The site on this tail assembly chaperone poses a mixed chemical problem. A hairpin crowded with carboxylates also carries exposed aromatic rings, while the neighboring loops and helices mingle acidic, basic and aromatic groups. A binder has to cover the rings without stranding the charges beside them. The structures and binding outcomes described here are all computed, not measured.

Target: MEAIKLDIDTAVKLINDAIEERGEDYVYPKEPGRDCLYVHTDSVWDPDEEEYVYSEGTTPGCLVGLAFAKAGVPLEEFAPFEGSDAEALIDGFEAKGIVTDVDPKVKNLLYRAQFLQDSGSSWGQARKAAYAESLGCNPDGTMIDGN

Starting minibinder, 94 residues: GRPLSPRKRAQVEEVIRFMREHAADFAGLGADAEEMVAAIEAVLDDAEAVHRLIGQLLDFLSRRVRSGREEEFYREAKRQFGRVIRNRPARRAQ

Backbone model:
């Protein structure tokens, strides 16, 4: 696949497309005390390693995972970053050539949306707050409190 | 439950030290550091319970972040707690 130029317009499209698929009222079913999963998997406690081990997943999971999967990122590319935040994911994708030309505001935007999702916000609520905080705009792209 | 291994016990003790050293920052998020430590110490005989509890404490903290300063502290707390509660993909031998 060609690298994804991760500018603001692209990031907004990816978030909007993911929300369109699952709905604004969708609340990600995050396990208490655990990060979201970019790819839906089962987890099993490993008593010897004292960690949860994720099985191989077949379905995009959280908002950021679905957004990049819809953009064409193969699901196996997420596995090294499960348990890491969206900023680390994007840095890793950039290092592997999966994304290019990453706008610093986009890293903040995706981190913020993920944070709000993981705190219990619906995807519509997470988008609204993240767009306002990171981009200064409404979900429809218009500027907040425009002069 | 199985008690923590010596390795994981040392990691948990580092987290406990971090909680005590930053008690004022935790208090700013509405969390009493000694109460958190007591809760962890009460379940040290169950490694999975410790893992889940530390993760639940992170969830509690995340819901109380209201400012950039608090978010910076939360990110640091998450990094420190992550040493104990990091999960891994099943494809370890790739």
């Amino acid at each position: 696949m060609e690298a994804i130029k991760l500018d603001i317009d692209t990031a907004v499209k990816l978030i909007n497309d993911a929300i369109e698929e699952r709905g604004e009222d969708y609340v990600y079913p995050k396990e208490p005390g655990r990060d979201c999963l970019y790819v839906h998997t089962d987890s099993v406690w490993d008593p010897d390693e004292e960690e949860y081990v994720y099985s191989e997943g077949t379905t995009p999971g959280c908002l950021v995972g679905l957004a990049f999967a819809k953009a064409g990122v193969p699901l196996e590319e997420f596995a090294p970053f499960e348990g890491s935040d969206a900023e680390a994911l994007i840095d890793g994708f950039e290092a592997k050539g999966i994304v290019t030309d990453v706008d610093p505001k986009v890293k903040n935007l995706l981190y913020r949306a993920q944070f709000l999702q993981d705190s219990g916000s619906s995807w519509g609520q997470a988008r609204k707050a993240a767009y306002a905080e990171s981009l200064g705009c409404n979900p429809d792209g218009t500027m907040i409190d425009g002069n | 439950g199985r008690p923590l291994s010596p390795r994981k016990r040392a990691q948990v003790e580092e987290v406990i030290r971090f909680m005590r050293e930053h008690a004022a920052d935790f208090a700013g998020l509405g969390a009493d550091a000694e109460e958190m430590v007591a809760a962890i110490e009460a379940v040290l005989d169950d490694a999975e319970a410790v893992h889940r509890l530390i993760g639940q404490l992170l969830d509690f903290l995340s819901r109380r972040v209201r400012s950039g300063r608090e978010e910076e502290f939360y990110r640091e707390a998450k990094r420190q707690f992550g040493r104990v509660i990091r999960n891994r993909p099943a494809r370890r031998a790739q």

## Step 1: L4V, S5D, A47P

The calculation strongly disfavors L4V, S5D and A47P, and finds no reliable pose. Binder S5 normally hydrogen-bonds to target E50, which A47 rests against and L4 grazes. Aspartate may repel that carboxylate, and proline may distort helix 3. The starting sequence remains the working design, since only favored edits are carried forward.

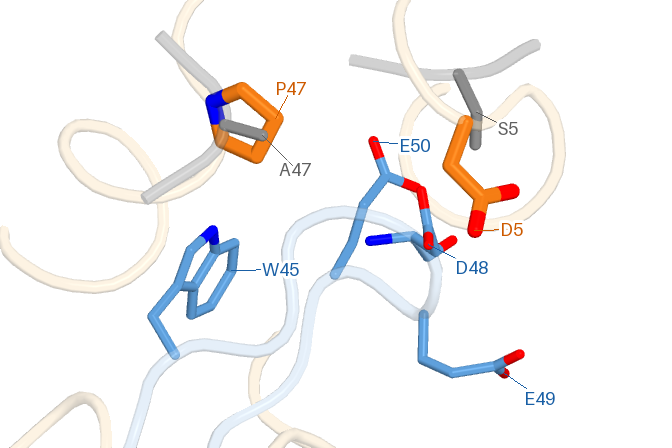
S5D and A47P, overlaid on the earlier pose, with old side chains gray, new ones orange and target W45, D48, E49 and E50 blue. The close-ups each come from a single predicted structure, whose polar contacts are dashed; the text goes by what most predictions agree on, which may be fewer bonds.

## Step 2: K8L, R75K, R92L

Together, K8L, R75K and R92L are expected to hurt badly. The leucines remove positive charges beside target E50 and E49, and lysine may not reproduce the hold of binder R75 on target E87 and Y111. Without a trustworthy pose, these remain inferences.

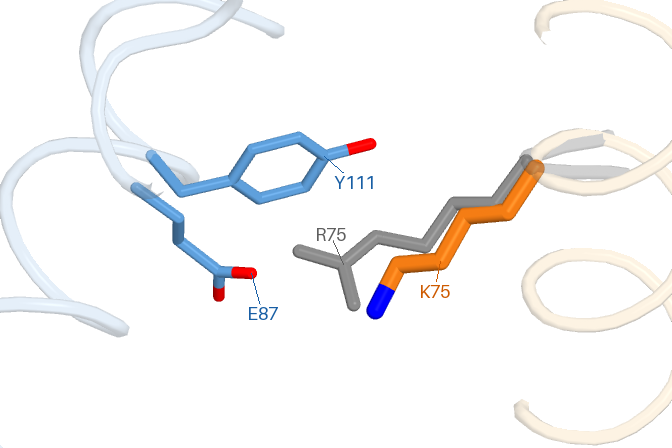
R75K, overlaid on the earlier pose, with target E87 and Y111.

## Step 3: Y74N, R91T

Y74N with R91T is also heavily disfavored, leaving the binder's placement uncertain. Binder Y74 lies against target F115, and a small amide probably replaces that ring poorly. Binder R91 has no consistent partner, though its edit may contribute.

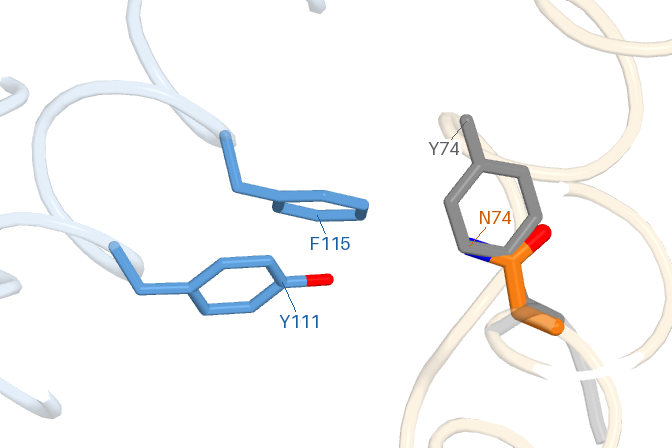
Y74N, overlaid on the earlier pose, with target Y111 and F115.

## Step 4: E48D, R86L, R91H

E48D, R86L and R91H are expected to hurt considerably, and no convincing complex emerges. Binder E48 lies across target W45 and Y52, hydrogen-bonding to the tyrosine; aspartate keeps the charge but may lack the reach. R86L also removes a positive charge near target E51.

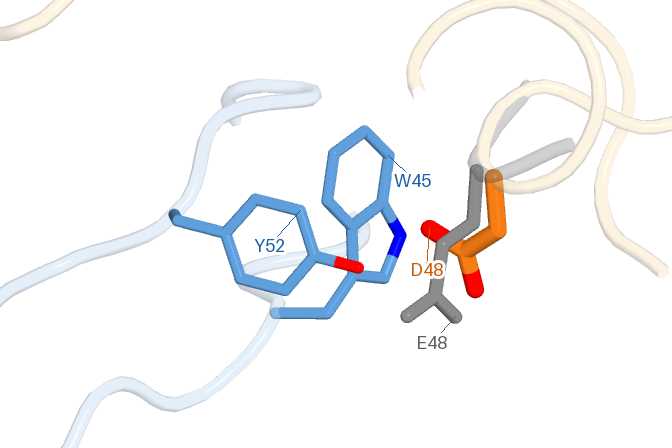
E48D, overlaid on the earlier pose, with target W45 and Y52.

## Step 5: P3T, E71A, R88W

The calculation sharply disfavors P3T, E71A and R88W, and cannot place the variant reliably. Binder P3 only brushes the target, but E71 forms a salt bridge with target R112, and binder R88 bridges target D46 and E51. Neither alanine nor tryptophan can pair with those charges, which may explain the result.

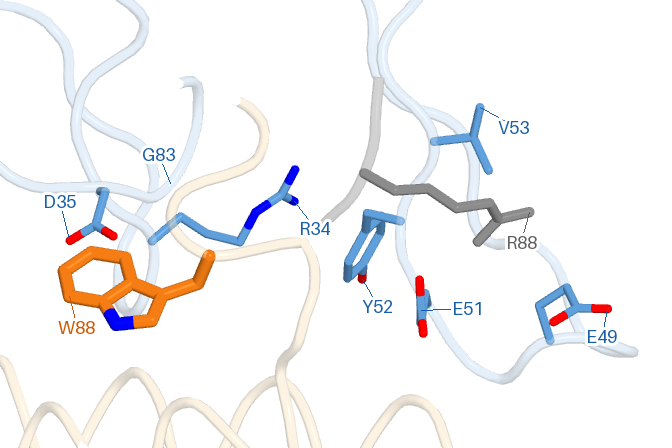
R88W, overlaid on the earlier pose, with target residues including E49, E51, Y52 and V53.

## Step 6: E71Q

On its own, E71Q is expected to help, and it enters the working design. The salt bridge to target R112 becomes a hydrogen bond, and the glutamine also hydrogen-bonds to target Y111 and lies against Y111 and F115. A neutral amide is cheaper to desolvate than a carboxylate, so it plausibly suits this aromatic patch better.

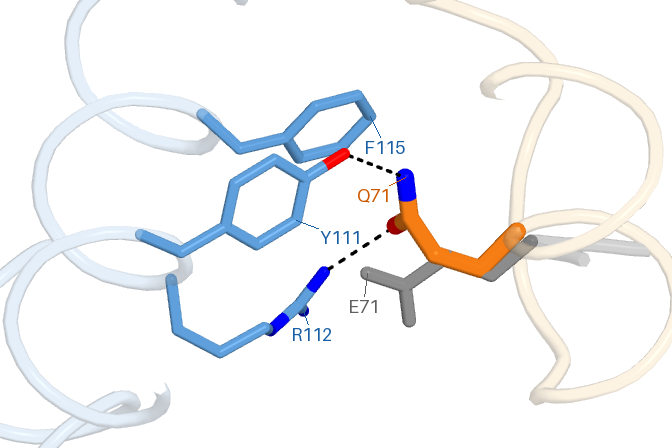
E71Q with target Y111, R112 and F115.

## Step 7: R2W, G55N, N87H

R2W, G55N and N87H are strongly disfavored against the new working design, with no dependable pose. Tryptophan cannot keep the salt bridge from binder R2 to target D48. G55N adds bulk near target G33, and N87H alters a side chain resting on target Y54. Any of these could be responsible.

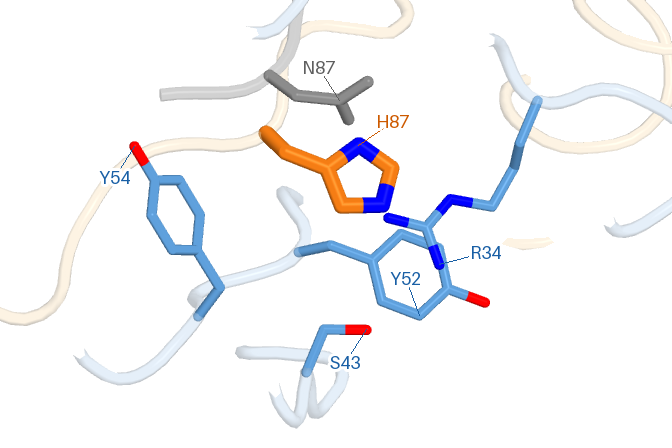
N87H with target R34, S43, Y52 and Y54.

## Step 8: S62R, P89A

The calculation favors S62R with P89A, and both are kept. Like the serine, binder R62 touches target F115, but it also reaches D118 and forms a salt bridge with D35. That gain may outweigh its closeness to positively charged target K30. Meanwhile, binder A89 only skims target A79, where the proline packed, and binder Q71 loses its hydrogen bond to target Y111 and its contact with F115. Neither edit is tested alone.

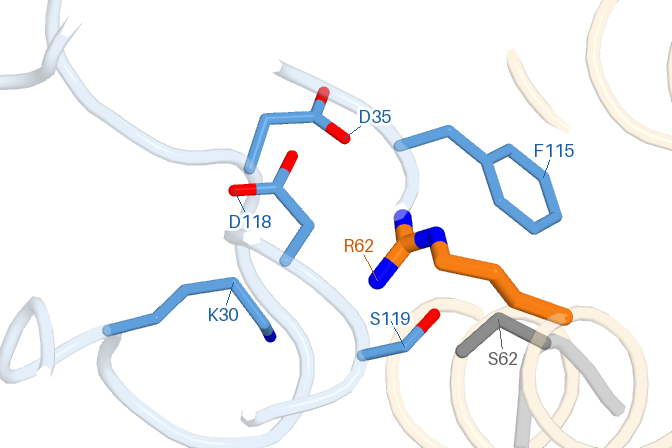
S62R with target K30, D35, F115, D118 and S119.

## Step 9: A47S, R52N, R79A

A47S, R52N and R79A are expected to help, so all join the working design. Binder R52 by now only grazes target G33 and Y52, whereas asparagine sits against that tyrosine and hydrogen-bonds to it. Binder S47 keeps the contact with target E50, whose backbone gains a hydrogen bond from binder K8. Binder position 79 has no lasting contact before or after. A closer fit to the hairpin may explain the joint gain.

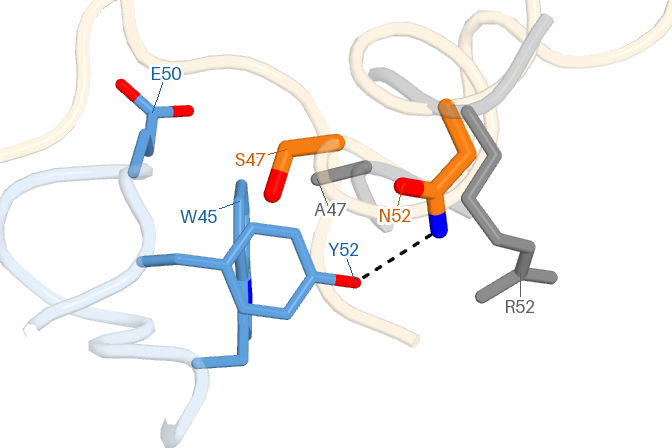
R52N and A47S with target W45, E50 and Y52.

## Step 10: S47H, N52L, V65E

The combination of S47H, N52L and V65E is heavily disfavored, and its pose is unresolved. Leucine cannot make the side-chain hydrogen bond to target Y52, histidine may crowd target E50, and glutamate puts a charge where valine met target F115.

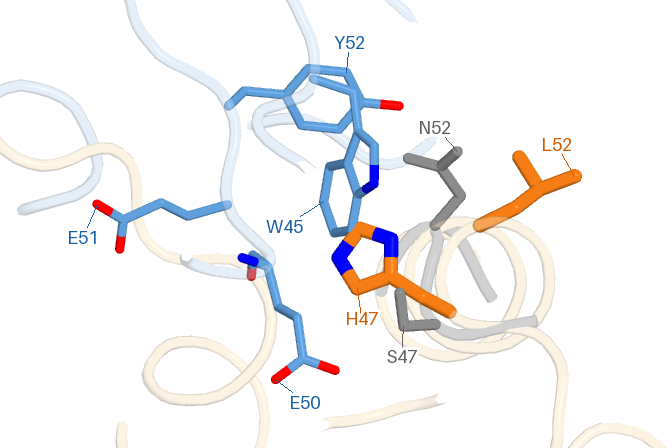
S47H and N52L, overlaid on the earlier pose, with target W45, E50, E51 and Y52.

## Step 11: S47R, R63Y, R88K

S47R, R63Y and R88K are expected to hurt severely, and give no credible pose. Lysine keeps the charge of binder R88 but may not span target D46 and E51 as guanidinium does. Arginine might be too large beside target E50, despite the complementary charge. Binder R63 has only a glancing contact with target S119 to lose.

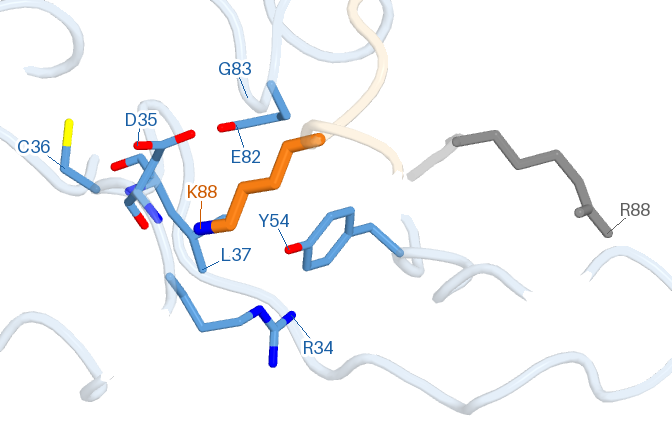
R88K, overlaid on the earlier pose, with target residues including R34, D35, Y54 and E82.

## Step 12: E48M, N52E

The calculation strongly disfavors E48M with N52E and settles on no clear arrangement. Both original binder side chains hydrogen-bond to target Y52. Methionine is a poor partner for that hydroxyl, and glutamate changes the asparagine's length and charge, so this polar network probably suffers.

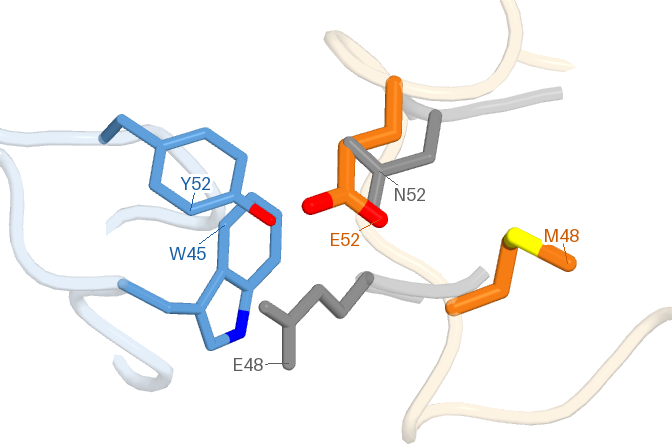
E48M and N52E, overlaid on the earlier pose, with target W45 and Y52.

## Step 13: S5Q

S5Q alone is expected to hurt a great deal. Glutamine keeps the backbone hydrogen bond to target E50, leans on that residue and bonds to the backbone of target D48, but the serine's side-chain bond to E50 disappears. Binder R7 also loses its hydrogen bond to target E49 and its salt bridge with E50, and binder N52 stops packing against target Y52. The longer side chain seems to unsettle the fit around the hairpin tip.

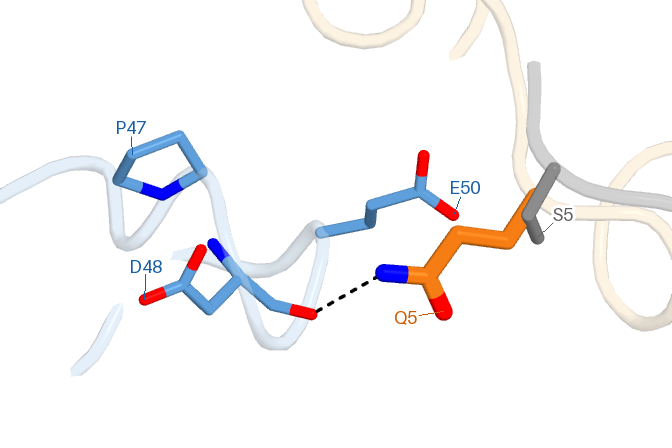
S5Q, with the old binder overlaid on the new pose, beside target P47, D48 and E50.

## Step 14: S47I, R63H, V65W

S47I, R63H and V65W are sharply disfavored, with no well-defined complex. Isoleucine adds nonpolar bulk beside target E50, tryptophan may overfill the space against target F115, and histidine largely removes a charge near target S119. Their effects cannot be separated.

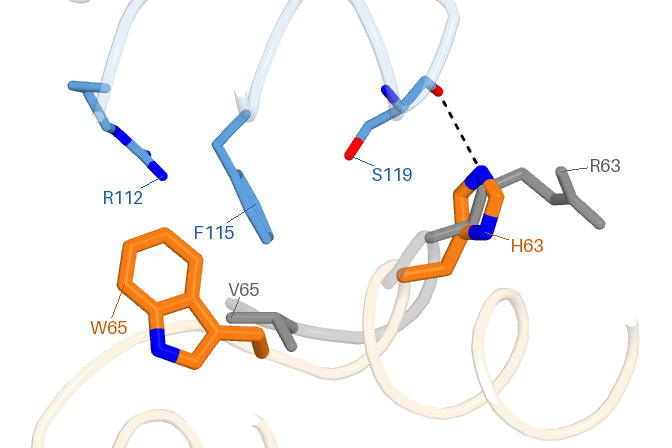
V65W and R63H with target R112, F115 and S119.

## Step 15: R75M

The single edit R75M is expected to hurt greatly. The arginine forms a salt bridge with target E87 and lies against target Y111, hydrogen-bonding to it. Methionine holds neither, and binder Q71 also loses its packing against Y111. Together with the less clear-cut R75K result, this suggests that the position needs the guanidinium group as well as length.

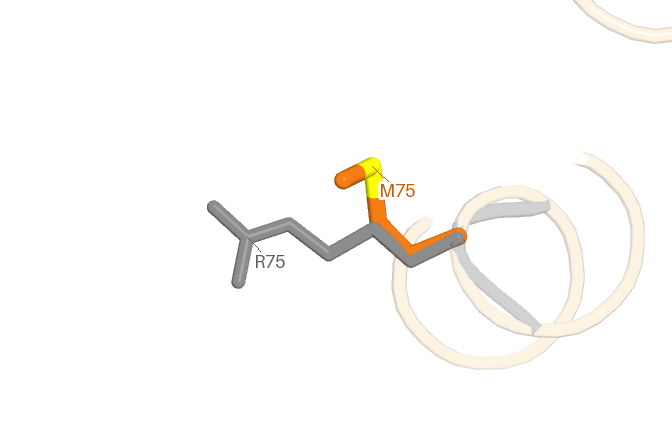
R75M, with the old binder overlaid on the new pose and no target residue near enough to draw.

## Step 16: K8R, H51W, Q56E

K8R, H51W and Q56E are favored by the calculation and are kept. Binder R8 retains the lysine's contacts with target E50, adding a salt bridge there and a hydrogen bond to the E49 backbone. Binder W51 covers target W45 and Y52, as histidine did, and extends to R34. Binder E56 settles against target G33, which glutamine only grazed.

Elsewhere, binder R86 gains backbone pairing with target Y52, and binder R92 meets target E56. Against that, binder R7 lets go of target E49 and E50, and binder R63 nears the like charge of target K30. Broader packing and new polar contacts plausibly outweigh these costs, though no single edit can take the credit.

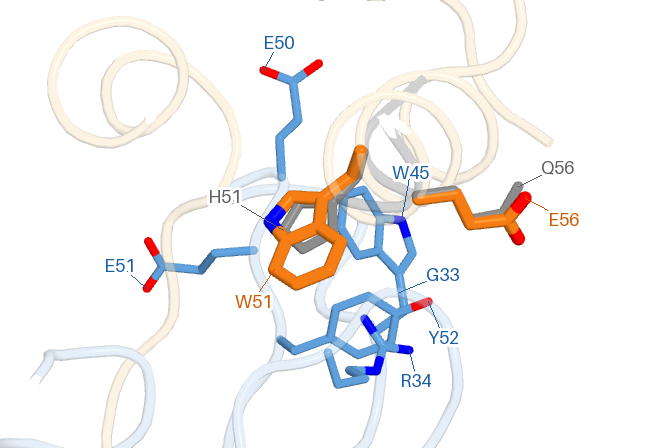
H51W and Q56E with target G33, R34, W45, E50, E51 and Y52.

## What this target wants

The best design, predicted to be far better than the start, carries K8R, A47S, H51W, R52N, Q56E, S62R, E71Q, R79A and P89A.

Final sequence: GRPLSPRRRAQVEEVIRFMREHAADFAGLGADAEEMVAAIEAVLDDSEAVWNLIGELLDFLRRRVRSGREQEFYREAKAQFGRVIRNRAARRAQ

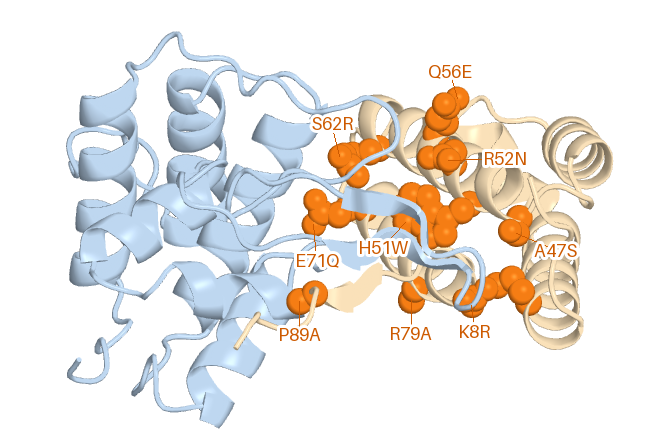
The whole final complex, with the target pale blue, the binder pale orange and side chains that differ from the start as orange spheres.

Around the target's acidic hairpin, the predictions favor arginines at binder positions 2, 8 and 88, with small side chains at 5 and 47. Target W45 and Y52 are best met by a broad ring at binder position 51, flanked by hydrogen-bonding E48 and N52. The binder backbone at 86, 88 and 90 pairs with the hairpin's edge.

Across the rest of the site, the favored binder uses D59 for target K30, R62 and K78 for target D35, and R75 for target E87. It places a neutral amide at 71 beside target Y111 and R112, and covers target F115 with nonpolar V65 and aromatic Y74.

The clearest evidence, from single edits, supports binder S5, Q71 and R75: the predictions argue against lengthening the serine or removing the arginine's charge. More tentatively, because those edits come in groups, they disfavor bulk at binder position 47, charge or bulk at 65, and replacing E48, Y74 or R88.